The target is an oxidoreductase from Streptomycetaceae.

Target sequence: MDHVACRGGENFLKVWSHSGGRDSVDCYANRGRTNFGGWWVDRISTGNNDLIYYDENGDSVKIERWHDITFPNRPPKVSTIEIL

Starting nanobody, numbered sequentially: QVQLVESGGGSVQAGGSLRLSCAASGKTSSIKSVGWFRQAPGKEREGVAALLIKYGLTYYADSVKGRFTVSLDNAKNTVYLQMNSLKPEDTALYYCAAGIKGNTITRYEKSFDYWGQGTQVTVSA

In silico complex, binder last:
């Protein structure tokens, strides 16, 4: 799983998050799993990737490719992300 | 072991509203997600909305975003699709579908295990 520059296209997994008053947008490519550090996730665009994310409690959600999801009320605090 | 029945379809003029219902029965506690699909004549069936029940997460296709809203009534085991600002292009047979295999947000049919019979929505110009 590669952390890549976001300016390259819509195919990447794109994650909007925040922590401590800071905002971040991160893009990823290729199968794999990585620590996400427990940031609050506001939006996910999966691009050409099937995603599983894990919250701090170990609960998981799968978001299949070509979805753009905004979290309406309580953003999950995400510990780990995985491209399948 | 899950049965789904759609209702609320009908005819309406463009700009109008309809609310579809998807009543679930059987082993309803196993349902983790609900999707709404539609099929217009001569077209493939497409996902228009989905709800992941545990987290209240929703998905909407770009063509209906801002006009359609999915909601859940837990007491009645019923999911609703509120359709506002209807257009002739929304004319289709609308299906609800239920997924029982994990917490998944998807517009893809293969991830849903149980299907209703469909309810017709017709929007005239």
């Amino acid at each position: 799983m590669d952390h890549v520059a976001c300016r390259g296209g819509e195919n990447f997994l794109k994650v909007w998050s925040h922590s401590g008053g800071r905002d971040s947008v991160d893009c990823y490519a290729n199968r794999g799993r990585t620590n996400f550090g427990g940031w609050w996730v506001d939006r996910i665009s999966t691009g050409n990737n099937d995603l599983i994310y894990y919250d701090e409690n170990g609960d998981s959600v799968k978001i299949e490719r070509w979805h753009d999801i905004t979290f309406p009320n309580r953003p999950p605090k995400v510990s780990t992300i995985e491209i399948l | 072991q899950v049965q789904l029945v759609e209702s609320g379809g009908g005819s309406v003029q463009a700009g109008g509203s309809l609310r579809l219902s998807c009543a679930a029965s059987g082993k309803t506690s196993s349902i983790k997600s609900v999707g709404w699909f539609r099929q217009a004549p001569g077209k493939e069936r497409e996902g228009v909305a989905a709800l992941l029940i545990k987290y209240g997460l929703t998905y909407y296709a770009d063509s209906v975003k801002g006009r359609f809203t999915v909601s859940l009534d837990n007491a009645k085991n019923t999911v609703y699709l509120q359709m506002n600002s209807l257009k002739p292009e929304d004319t289709a047979l609308y299906y609800c579908a239920a997924g029982i295999k994990g917490n998944t947000i998807t517009r893809y049919e293969k991830s849903f295990d149980y299907w209703g019979q469909g309810t017709q929505v017709t929007v005239s110009a």

All structures and binding changes here are computed predictions, unconfirmed by measurement.

## Mutant 1: T106H

Q: Is T106H expected to increase the nanobody's affinity for the target?

A: No, a decrease is expected. In CDR3, T106 hydrogen-bonds to and packs against target E64. With histidine, no reliable complex is modelled; the ring may fit poorly where a small hydroxyl group sat.

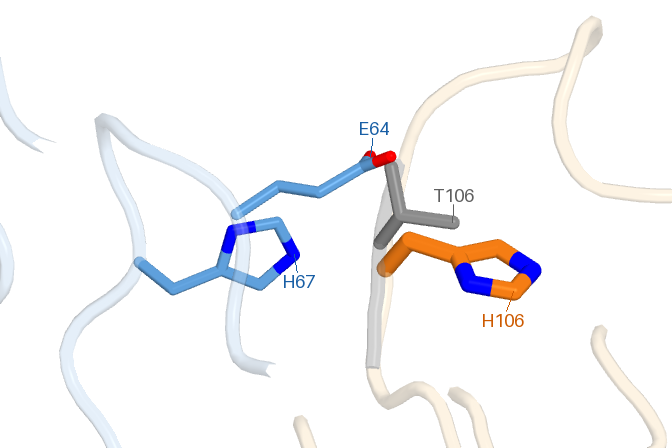
T106H near target E64 and H67, with the old side chain gray, the new one orange and target residues blue. Each close-up shows one of several predicted models, with close polar atoms joined by dashes; the discussion ignores those that don't recur across predictions.

## Mutant 2: T106A

Q: Does T106A compromise recognition of the target?

A: Yes, predicted recognition suffers, and the binding geometry becomes uncertain. Alanine is small but cannot hydrogen-bond to target E64, which suggests the hydroxyl matters.

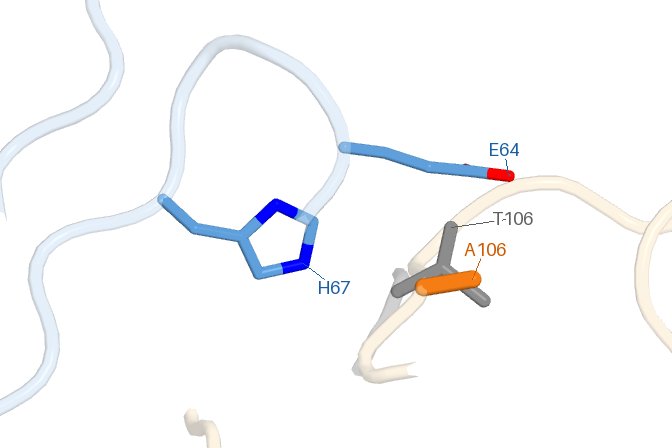
T106A beside target E64 and H67.

## Mutant 3: L52Y

Q: Which is predicted to bind more tightly, L52Y or the incumbent, still the starting design?

A: The incumbent. Its CDR2 residue L52 rests against target V61, a natural aliphatic pairing. Tyrosine yields no dependable model, perhaps because it crowds that spot.

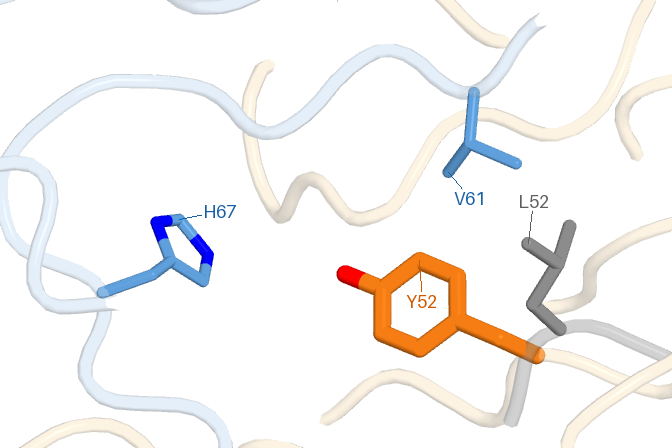
L52Y with target V61 and H67.

## Mutant 4: R107Q

Q: Does R107Q raise, lower or preserve predicted binding?

A: It lowers it. CDR3's R107 lies against target W66 and H67, and its backbone hydrogen-bonds to H67. The mutant cannot be placed confidently; shorter, neutral glutamine may cover these rings less well.

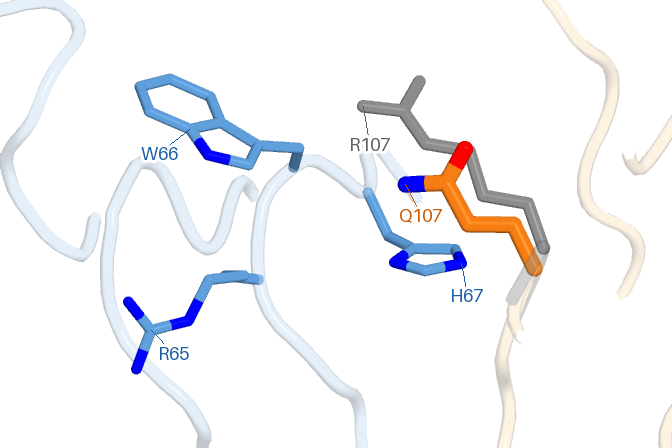
R107Q near target R65, W66 and H67.

## Mutant 5: Y55W

Q: What happens to binding with Y55W?

A: It is predicted to improve. In CDR2, tyrosine touches target V61, while tryptophan spans both V61 and D59. Binder I105 also gains contact with V61. The larger ring probably buries more of this strand. Y55W joins the incumbent.

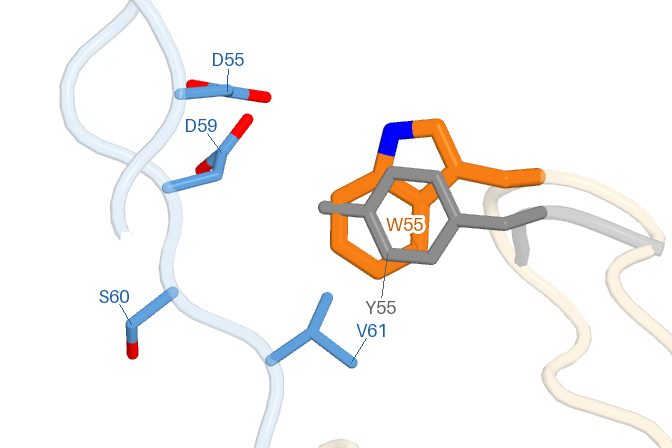
Y55W with target D55, D59, S60 and V61.

## Mutant 6: I105T

Q: Should I105T increase affinity?

A: No, a large decrease is expected. CDR3's I105 nestles against target V61, I63 and I69, while its backbone hydrogen-bonds to that of target K62 and E64. Threonine leaves the complex uncertain, plausibly because a smaller, polar side chain suits this hydrophobic patch poorly.

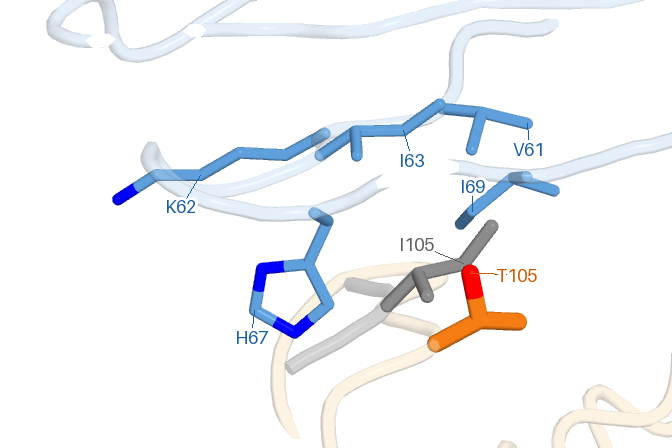
I105T among target V61, K62, I63, H67 and I69.

## Mutant 7: L52G

Q: Is recognition compromised by L52G?

A: Yes, severely in the prediction, and no trustworthy arrangement emerges. Glycine removes the side chain that meets target V61 and may loosen CDR2. Since tyrosine also loses, a medium-sized hydrophobe seems to fit best.

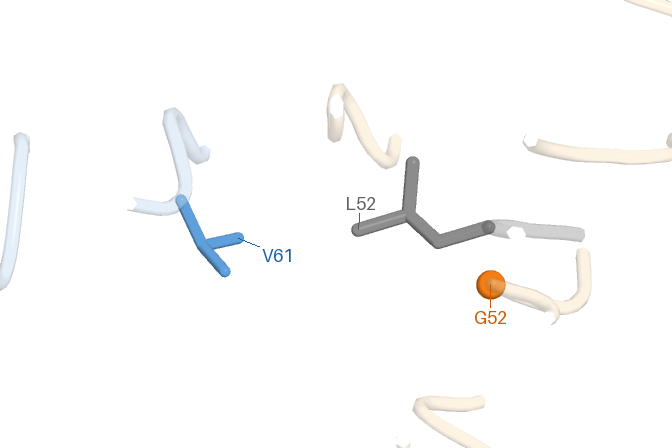
L52G beside target V61.

## Mutant 8: L57I

Q: Compare L57I with the incumbent: which should bind more tightly?

A: The L57I mutant. Both side chains at this CDR2 position pack against target F71, so the contacts do not explain the gain. Isoleucine's branching may simply fit better. The substitution is kept.

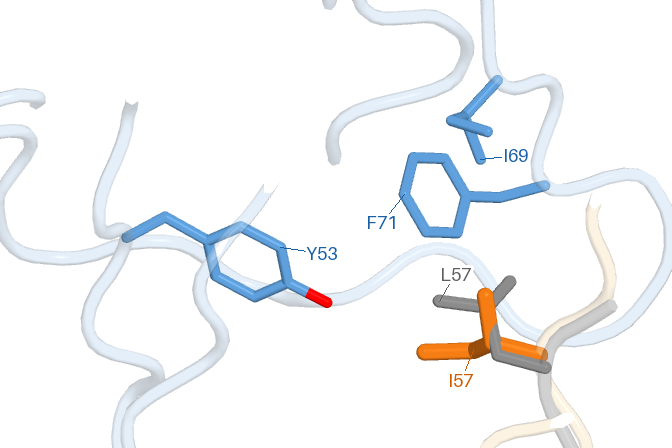
L57I near target Y53, I69 and F71.

## Mutant 9: I105P

Q: Is I105P predicted to raise, lower or preserve binding?

A: To lower it sharply, with no credible docking. Proline lacks the amide hydrogen that isoleucine can offer when pairing with the target backbone at K62 and E64. Like threonine, it probably also covers less of the hydrophobic patch.

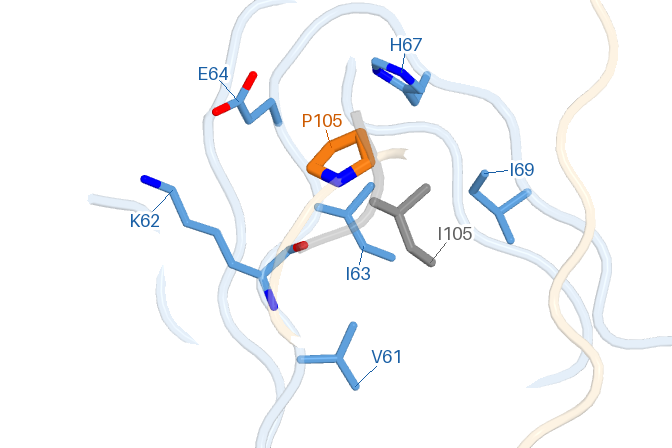
I105P facing target V61 through E64, H67 and I69.

## Mutant 10: Y108I

Q: How does binding respond to Y108I?

A: Predicted binding gets much weaker. CDR3's Y108 packs against target E64 and H67 and hydrogen-bonds to the R65 backbone; isoleucine only grazes E64. Binder I105 also loses target V61, R107 loses its packing on W66, and S111 loses its hydrogen bond to E64. A short, nonpolar residue apparently cannot support this region.

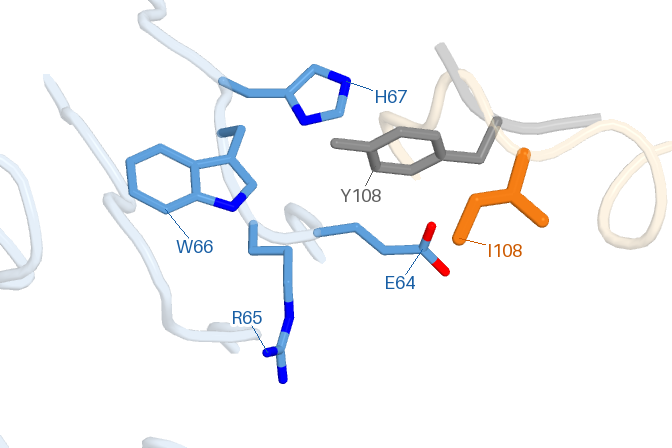
Y108I with target E64, R65, W66 and H67.

## Mutant 11: T104I

Q: Is T104I expected to increase affinity?

A: Yes, an increase is expected. This CDR3 position touches target K62 and E64 before and after. Isoleucine keeps threonine's beta branch and may pack better against the hydrocarbon stems of those charged residues. It is carried forward.

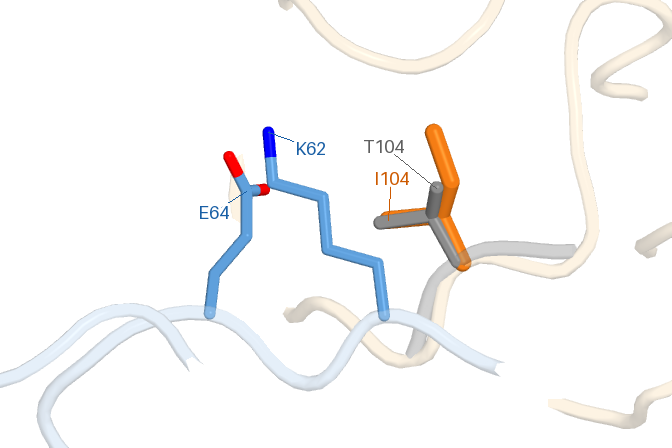
T104I beside target K62 and E64.

## Mutant 12: N103Q

Q: Does N103Q compromise recognition?

A: Yes, a large loss is predicted. In CDR3, asparagine and the longer glutamine both touch target V61 and make a backbone hydrogen bond with target K62. The contacts leave this loss unexplained.

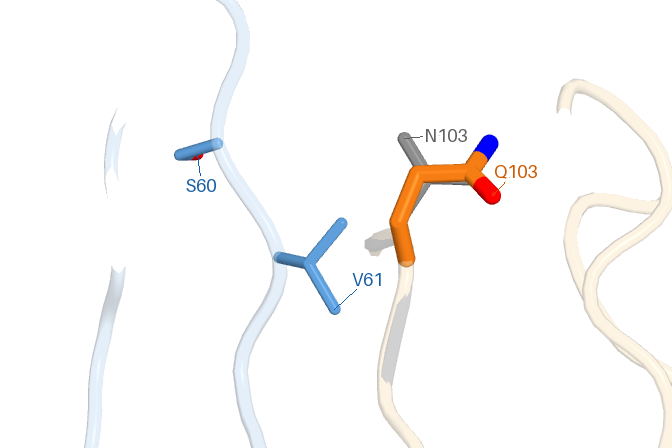
N103Q near target S60 and V61.

## Mutant 13: I104R

Q: Which has the tighter predicted binding, I104R or the incumbent?

A: The incumbent, by a wide margin. Isoleucine lies against target K62 and E64, whereas arginine gives no convincing complex. Although E64 offers an opposite charge, repulsion from K62 or loss of the beta branch may outweigh it.

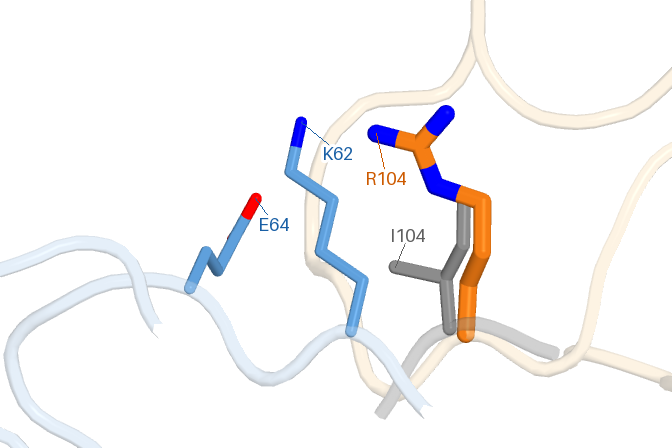
I104R with target K62 and E64.

## Mutant 14: Y59W

Q: Would Y59W raise, lower or preserve binding?

A: It is predicted to raise it. Either ring at this CDR2 position packs against target H67 and I69. Tryptophan may cover them more fully, although binder I105 loses contact with target V61. The incumbent takes on Y59W.

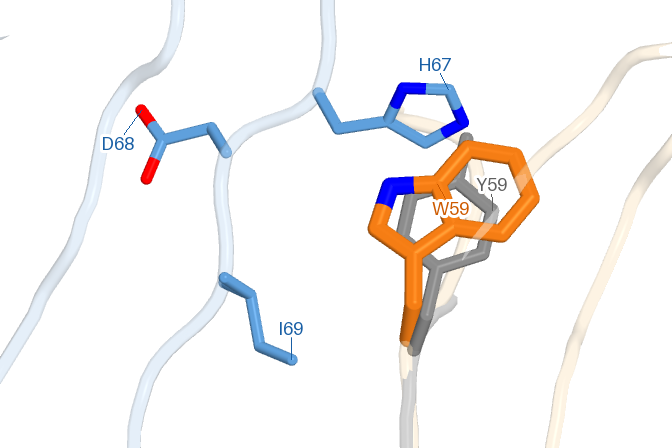
Y59W near target H67, D68 and I69.

## Mutant 15: R107T

Q: What happens to binding if we choose R107T?

A: It weakens in the model. Arginine now hydrogen-bonds to the target W66 backbone and retains its H67 contacts; threonine merely brushes target E64 and H67. Binder I105 gains contact with H67, but I104 and Y108 slip off E64, and Y108 loses its bond to target R65. As with glutamine, reach or charge seems to be missing.

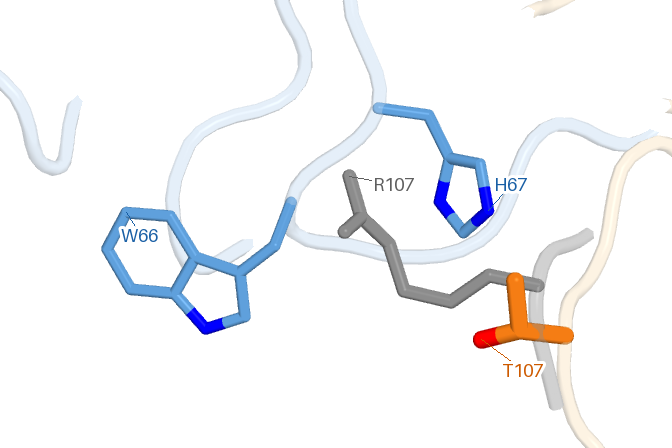
R107T beside target W66 and H67.

## Mutant 16: Y108R

Q: Is an affinity gain expected from Y108R?

A: No, little change is expected. Arginine still packs against target E64 and forms a salt bridge with it, giving up tyrosine's contacts with target H67 and R65. Binder S111 loses its bond to E64, I105 gains contact with H67, and R107 trades its backbone hydrogen bond to H67 for a side-chain one. These exchanges apparently cancel, and the incumbent stays.

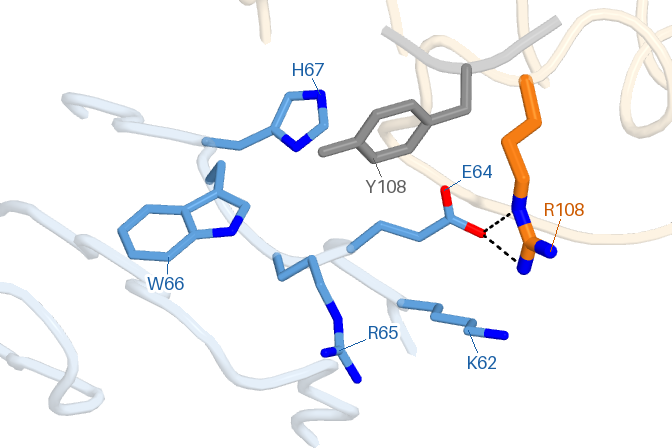
Y108R with target K62 and E64 through H67.

## Mutant 17: T106S

Q: Does T106S impair recognition?

A: No, predicted recognition is essentially unaffected. Serine keeps the hydrogen bond and packing with target E64, and binder I105 picks up target H67. Given the losses with alanine and histidine, a small hydroxyl-bearing residue appears to be what counts. Threonine is retained.

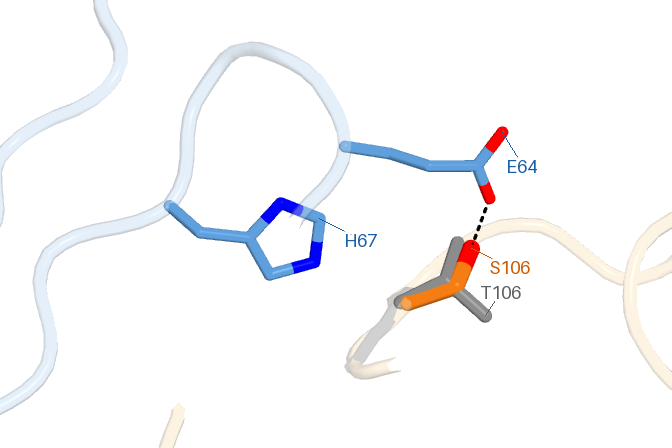
T106S near target E64 and H67.

## Mutant 18: I104L

Q: Between I104L and the incumbent, which is expected to bind more tightly?

A: The incumbent. Both isomers touch target K62 and E64, so the contacts do not distinguish them. Leucine, like arginine, lacks a beta branch, which may help hold the backbone extended along the target strand.

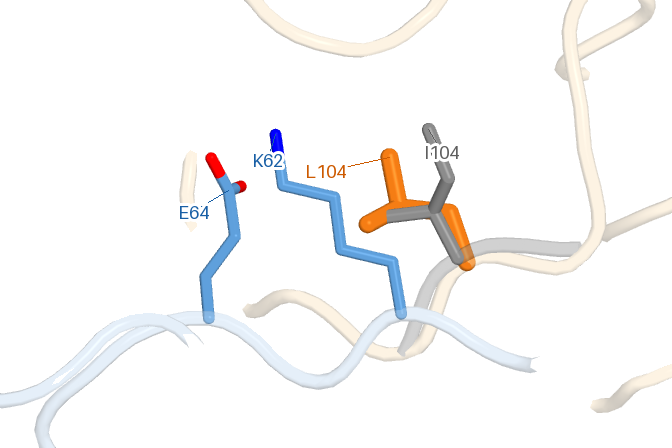
I104L beside target K62 and E64.

## What the target wants

The best design combines Y55W, L57I, T104I and Y59W, and is predicted to bind far better than the start, with a confidently modelled interface.

Final sequence: QVQLVESGGGSVQAGGSLRLSCAASGKTSSIKSVGWFRQAPGKEREGVAALLIKWGITWYADSVKGRFTVSLDNAKNTVYLQMNSLKPEDTALYYCAAGIKGNIITRYEKSFDYWGQGTQVTVSA

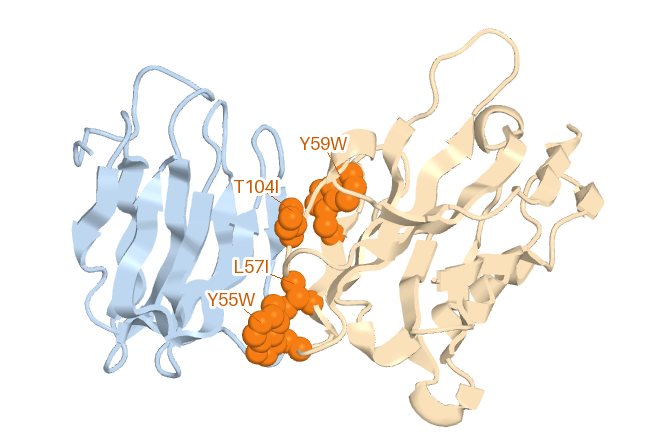
The final complex, with the target pale blue, the binder pale orange and substituted side chains as orange spheres.

The predictions favor a CDR3 that pairs its backbone with target K62 and E64. Within it, they prefer asparagine at 103, beta-branched, hydrophobic isoleucine at 104, and isoleucine at 105 against target I63 and I69. Target E64 is best met by threonine or serine at binder 106 and tyrosine or arginine at 108, while arginine at 107 reaches target W66 and H67.

In CDR2, they favor hydrophobic coverage: leucine at 52 and tryptophan at 55 over target V61, isoleucine at 57 against target F71, and tryptophan at 59 over target H67 and I69. Binder K54 forms a salt bridge with target D59, but is never varied.

The predictions argue against glycine or tyrosine at binder 52, lengthening 103 to glutamine, leucine or arginine at 104, threonine or proline at 105, losing the hydroxyl at 106, shortening 107, and isoleucine at 108.